A binder for this site on the nuclear transport factor 2 family protein from Azospirillaceae faces a problem of mixed chemistry. Hydrophobic side chains on a helix and neighbouring loops lie among charged ones, several of them acidic, so covering the former risks stripping water from the latter without supplying new partners. All structures and binding outcomes described here are computed, and none comes from an experiment.

The target sequence is: MAVPRVRPGREQLSETSMKYEDYLAAYNLGDDARLIDTFFHPDAVIDGPDQSFATSADFLRMLQFVHHGVVETLTPLAVLESQDLIIAELNATFTARIERLDFPFASLGPGDNLTMRFFARYHLRAGKVARMSLACWLPAMRGLPAA

The starting design, a 94-residue minibinder, is: MDLEEEFLEEVLENIPNLSNFEKRGFRRAFEKLKERGKSKKDIVLYFLSDFAYFFKSEEDFEKFAKLYQDYVDDDDFDDDDLEEIRRRLRRILR

Computed backbone of the complex, before any changes:
Amino acid sequence: MAVPRVRPGREQLSETSMKYEDYLAAYNLGDDARLIDTFFHPDAVIDGPDQSFATSADFLRMLQFVHHGVVETLTPLAVLESQDLIIAELNATFTARIERLDFPFASLGPGDNLTMRFFARYHLRAGKVARMSLACWLPAMRGLPAA
Amino acid sequence: MDLEEEFLEEVLENIPNLSNFEKRGFRRAFEKLKERGKSKKDIVLYFLSDFAYFFKSEEDFEKFAKLYQDYVDDDDFDDDDLEEIRRRLRRILR
Repeated sequence: MAVPRVRPGREQLSETSMKYEDYLAAYNLGDDARLIDTFFHPDAVIDGPDQSFATSADFLRMLQFVHHGVVETLTPLAVLESQDLIIAELNATFTARIERLDFPFASLGPGDNLTMRFFARYHLRAGKVARMSLACWLPAMRGLPAA
Repeated sequence: MDLEEEFLEEVLENIPNLSNFEKRGFRRAFEKLKERGKSKKDIVLYFLSDFAYFFKSEEDFEKFAKLYQDYVDDDDFDDDDLEEIRRRLRRILR
């Protein structure tokens, strides 16, 4: 006799929502194109700290700019998950492999790292991100000197 | 306003599809290179080499190269320098 699983939502019983643990693992692997293809709708809207991106392809281009010669690692500090909403407090640690004078939060030399605090809200539709909102802690609180 | 700042603002206003993070990065790199005492030529070469990944098409690169040519006095570069820059950028964009 099978035991029923759990506490489904009212309507979307057949859909599997994105699990944030899987999102973070994929994010931290560093394949940005695969991350976007796996977890985002093509028409997802991303409200970032400085601007909104009207599609996931536009957000992908931003990630590729940020990750050019820079490894980003997300560490969760607090996460609330439901079937259609995820809210997360994260540390994002950026480690430069090359000189990135153009890094948006601080100029980085090879081997430098910088940790910033982010708050993210993800609205899911059919198990993928339909909208994401990001806010960050002020860089002056987390800036790291080069060597 | 000095000529390097005028050039930076012209680039930021006229190269399409730069995000706010990319613009912030341009401004930050420009300021750091000025603090290092880099010449006008060296600053432009840095942007044309290390930032080629910002250009999403040959058209965007050509707009930037035109702004650069309008900005740079002929005495700062000879024709061989300019041709080498163009060759590097076309190769990167392919």

Each round is compared with the template, the best design up to that point. Substitutions are always in the binder.

Round 1 combines R24→G, R28→Y and Y53→N. In the template, R24 forms a salt bridge with target D50, R28 hydrogen-bonds to the backbone of target F103 and P104, and Y53 lies against target F65 and H68. The variant ranks far lower and is discarded. The model cannot place it reliably, perhaps because both contacting helices lose anchors at once.

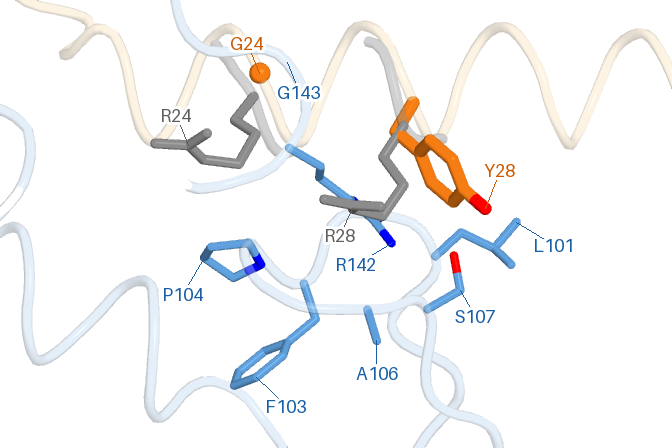
R28→Y and R24→G near target F103, P104 and S107, with old side chains gray, new ones orange and target residues blue. Throughout, dashed lines are the polar contacts of just the one model drawn; some don't hold up in repeat predictions, and the text doesn't count them.

Round 2 tries S19→D, at a loop serine that grazes target Q51 and M62, and R24→Y, at the partner of target D50. Predicted affinity is essentially unchanged, and the template stays. D19 remains peripheral, while Y24 hydrogen-bonds to target D50, suggesting that a neutral donor can stand in for the salt bridge.

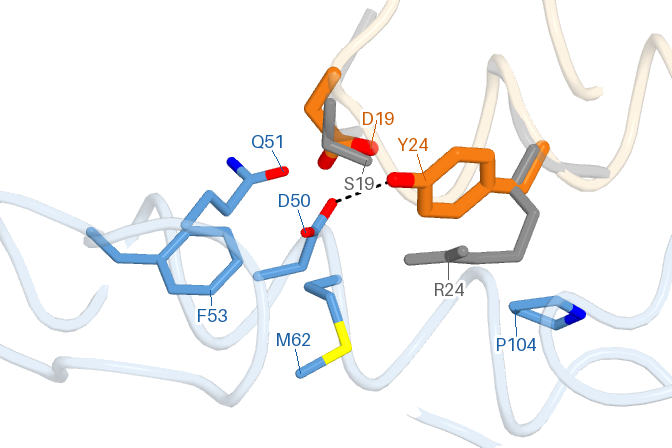
R24→Y and S19→D beside target D50, Q51 and M62.

In round 3, L33→M and R36→E alter two residues touching target L101, the arginine also pairing with target E99, while F54→L alters a contact with target F65. This design is predicted to bind worse and is dropped. No dependable pose emerges, though repulsion between E36 and target E99 is a plausible contributor.

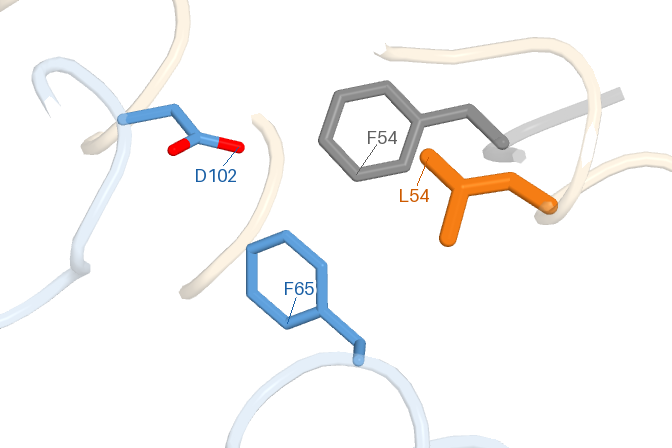
F54→L near target F65 and D102, with the variant laid onto the earlier design's pose.

Round 4 makes F21→M, E22→I and G25→A in the second helix. F21 spreads across target M62, F65, P104 and F105, E22 rests on target F65, and G25 scarcely reaches target L101 and D102. Predicted affinity rises sharply, and all three enter the template. The pose shifts: M21 lies on target P104 and F105 and bonds through its backbone to target D50, I22 covers target M62 and P104, and A25 meets target D102. Replacing an acid on a hydrophobic patch probably helps, as may alanine's helix preference, but the effects cannot be separated.

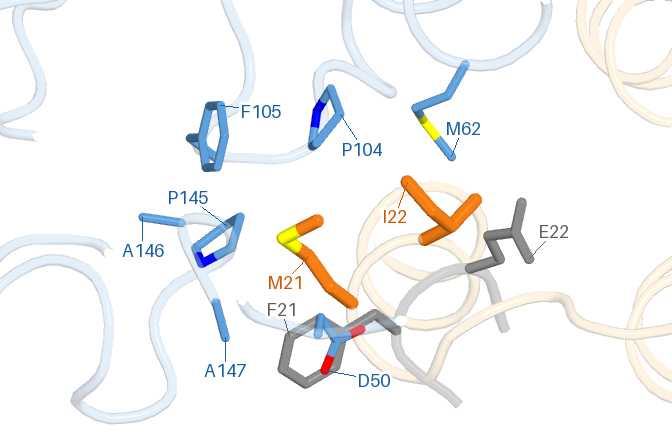
F21→M and E22→I among target D50, M62, P104 and F105, with the old binder laid onto the new pose.

Round 5 brings R24→L, A25→L, R28→W and D50→S. R24 is now marginal, A25 and binder D50 both touch target D102, and R28 hydrogen-bonds to target S107 and the backbone of target L101 and F103. By the model, the variant is much less likely to bind, so it is set aside. The leucines reach target L144 and S50 bonds to target D102, but W28 merely leans on target S107. Losing the arginine's hydrogen bonds may outweigh the added hydrophobic contact.

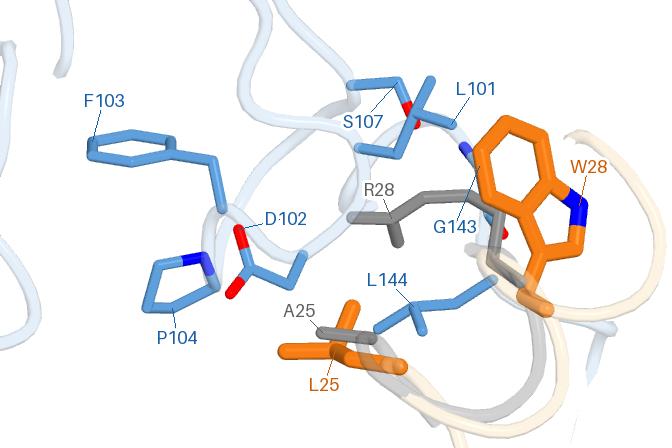
R28→W and A25→L near target L101, P104, S107 and L144.

The substitutions of round 6 are S19→K, N20→D and Y53→R. S19 hydrogen-bonds to target D50 and Q51, the N20 backbone to target D50, and Y53 to target H68, its ring lying on target Q64 and F65. The design ranks far lower and is not kept. K19 bonds instead to the backbone of target S52, D20 all but disengages, and R53 loses target F65. Both the loop's bonds and the aromatic contact are likely to matter.

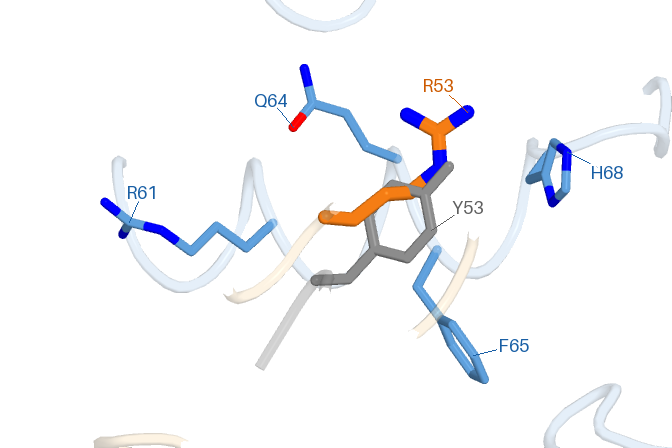
Y53→R beside target R61, Q64, F65 and H68.

Round 7 pairs Y46→K with R88→L. The tyrosine touches target D102 and bonds to the backbone of target L101, whereas the arginine only brushes target H68. Predicted affinity falls, leaving the template in place. K46 gains a salt bridge with target D102, and L88 makes no stable contact. The ion pair may be poor compensation for a ring against this loop.

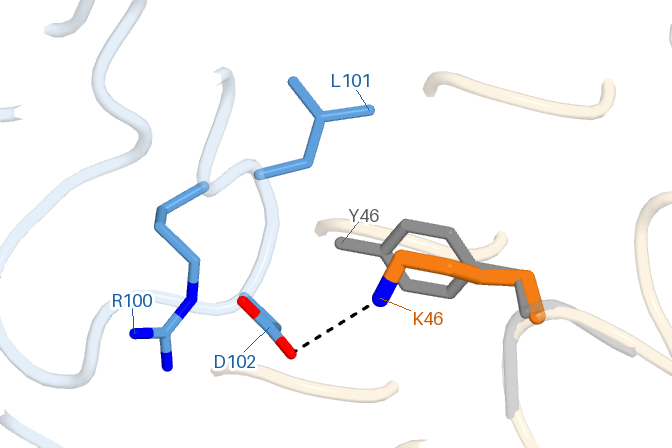
Y46→K beside target R100, L101 and D102.

Round 8 applies R36→K, at the residue touching target E99 and L101, and A52→I, at one with no lasting target contact. The variant is predicted to bind better and becomes the template. K36 keeps the salt bridge with target E99, I52 just reaches target R61, and binder R88 gains a hydrogen bond to target H68. These small differences do not clearly explain the gain.

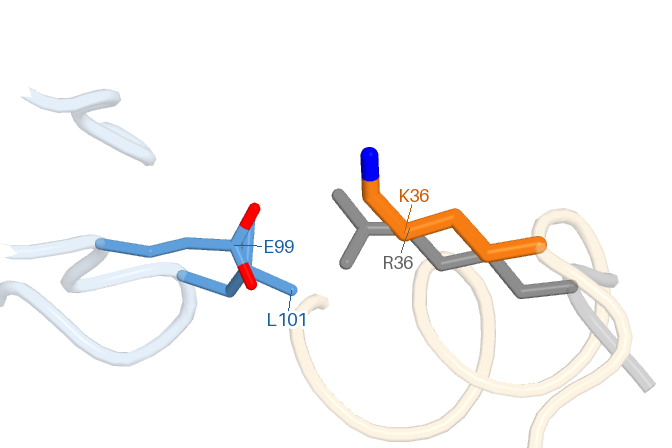
R36→K beside target E99 and L101.

Round 9 comprises Y46→F, F55→M, L82→V and I92→L. Y46 still meets target L101 and D102, the F55 backbone and I92 contact target R61, and L82 has no steady partner. The ranking hardly moves, and none is adopted. M55 preserves the backbone bond, and F46 stays on target D102 without its hydrogen bond. Read with round 7, this suggests that the ring at binder position 46 matters more than the hydroxyl.

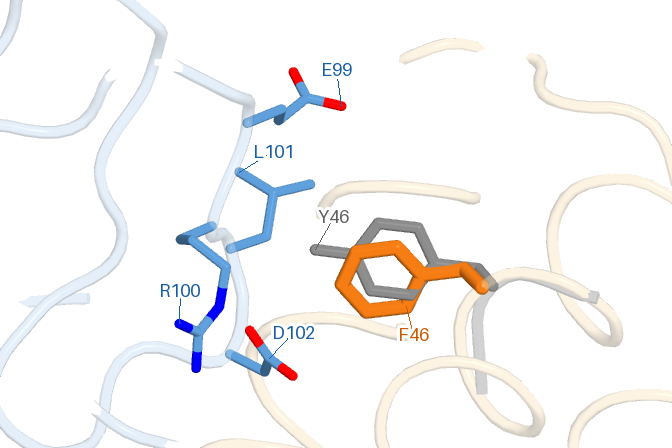
Y46→F beside target E99, R100, L101 and D102.

Round 10 introduces L12→M, K38→R, D50→H and I92→L. L12 and K38 lack stable target contacts, I92 touches target R61, and binder D50 pairs with target R100 but crowds the like-charged target D102. The design ranks higher, and all four are carried forward. H50 hydrogen-bonds to target D102 and touches target H68, R38 forms a salt bridge with target E99, and the L92 backbone bonds to target R61; M12 makes no contact. Better complementarity with the acidic loop is a likely cause, although no substitution is tested alone.

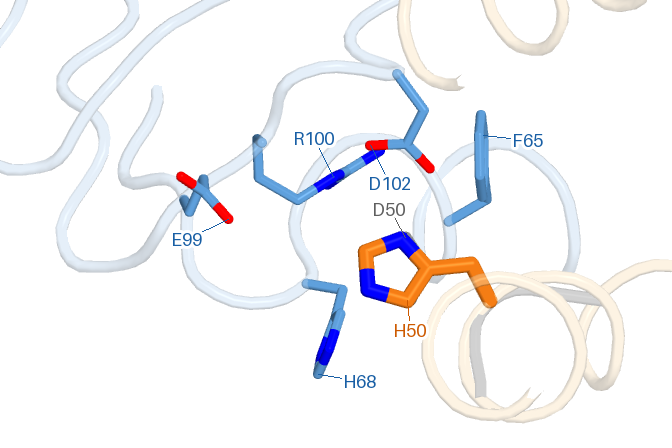
D50→H among target F65, H68, R100 and D102.

In round 11, A25→W enlarges the residue facing target D102, and R28→T shortens the one bonded to target F103 and S107. Binding is predicted to weaken, and the template is retained. W25 reaches target M62, F65 and P104, but T28 barely meets the loop, and binder M21 loses its hold on target P104 and the bond to target D50. As in round 5, bulk at position 25 apparently fails to make up for the arginine and may displace its neighbours.

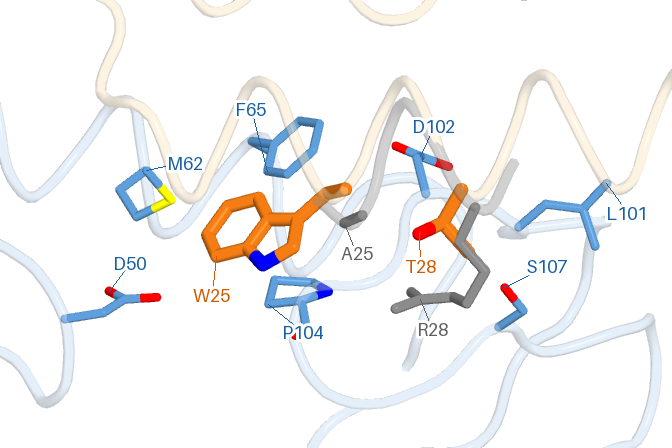
A25→W and R28→T near target M62, F65, P104 and S107.

Round 12 tests S49→E, R88→K and R91→E, where the only existing contact is a faint one between R88 and target H68. The variant ranks lower and is abandoned. E49 hydrogen-bonds to target H68, but binder K56 loses its salt bridge with target D58, and binder Y53 and L92 let go of target R61. The new bond may come at the cost of seating along the target helix.

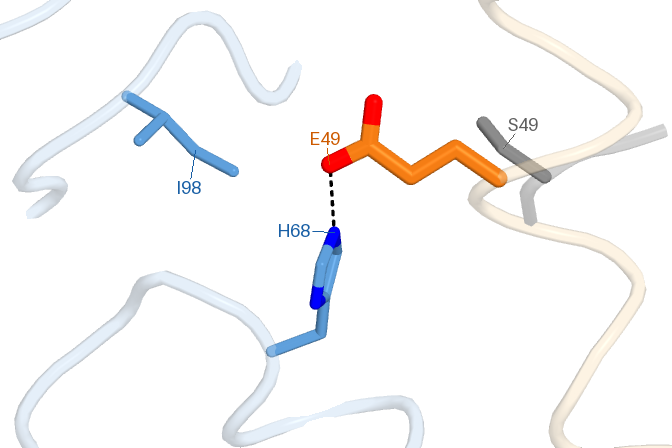
S49→E near target H68 and I98.

Round 13 joins S19→H, I22→Y, K36→Y and H50→D. The outgoing residues engage, respectively, target D50 and Q51, M62 and P104, E99 and L101, and H68 and D102. The model finds binding less likely, so the template stands. H19 lacks the serine's hydrogen bonds, Y22 trades target P104 for F65, and Y36 cannot form the salt bridge. Binder D50 regains target R100 but again crowds target D102. Any of these could contribute.

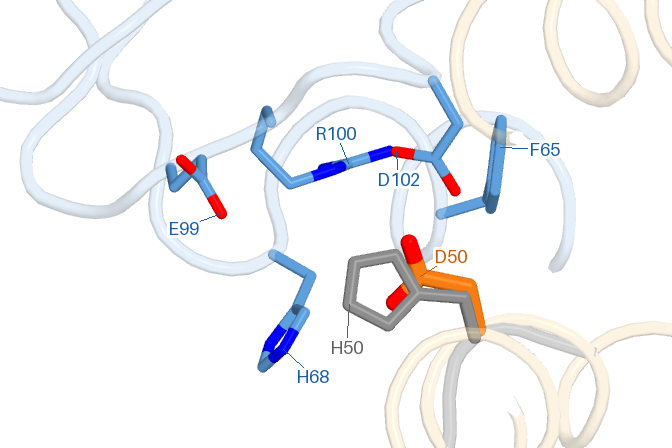
H50→D among target F65, H68, R100 and D102.

Round 14 makes N14→A and E62→D, at positions without steady target contact. Predicted affinity stays about level, and neither is kept. The new residues likewise stay clear of the target, which probably explains the indifference.

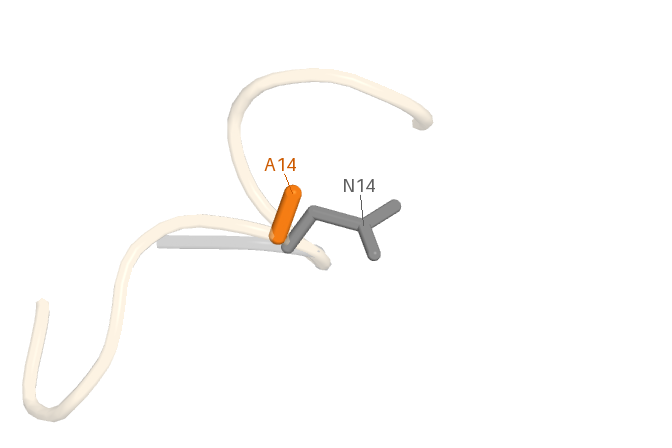
N14→A, with no target residue close enough to be drawn.

Round 15 combines L33→G, at a contact with target L101, and Y53→L, at the ring spanning target R61, Q64, F65 and H68. The variant is predicted to bind far worse and is rejected. G33 scarcely touches target L101, and L53 retains only target Q64 and F65, losing the bond to target H68. Both probably leave surface uncovered, and glycine may also loosen the helix.

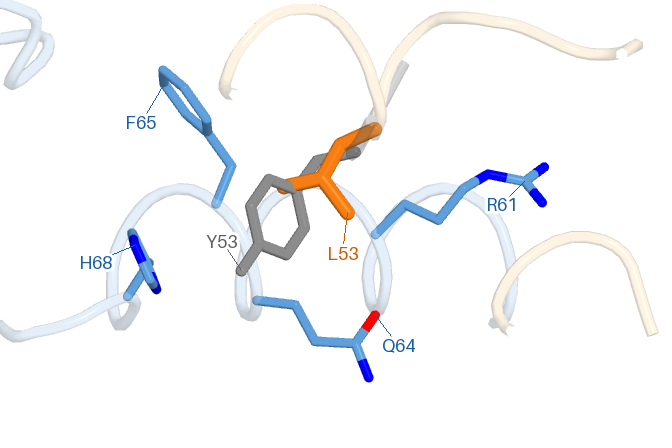
Y53→L beside target R61, Q64, F65 and H68.

The best design is therefore that of round 10, which ranks far above the start and has a confidently predicted interface: MDLEEEFLEEVMENIPNLSNMIKRAFRRAFEKLKEKGRSKKDIVLYFLSHFIYFFKSEEDFEKFAKLYQDYVDDDDFDDDDLEEIRRRLRRLLR

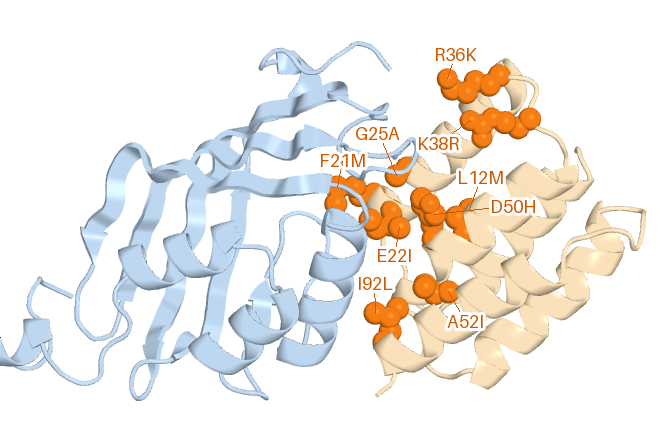
The final complex, with the target pale blue, the binder pale orange and side chains that differ from the start as orange spheres.

The predictions favor moderate hydrophobic side chains, binder M21 and I22, over target M62, P104 and F105, with a small A25 beside them. Binder L33 covers target L101, and aromatic F26, Y53 and F54 gather around target F65, with the Y53 hydroxyl bonding to target H68. The target loop from E99 to S107 is best met by positive charge and hydrogen-bond donors: binder K36 and R38 for E99, H50 and a ring at position 46 for D102, and R28 for the F103 backbone and S107. At the edges, binder S19 bonds to target D50 and Q51, and binder K56 pairs with target D58.

The model disfavors acids facing target E99 or D102, bulk at binder position 25, and replacement of binder R28, L33 or Y53. Every variant altering one of those three ranks lower, although always in company with other substitutions, so the evidence is stronger for the overall pattern than for any single residue.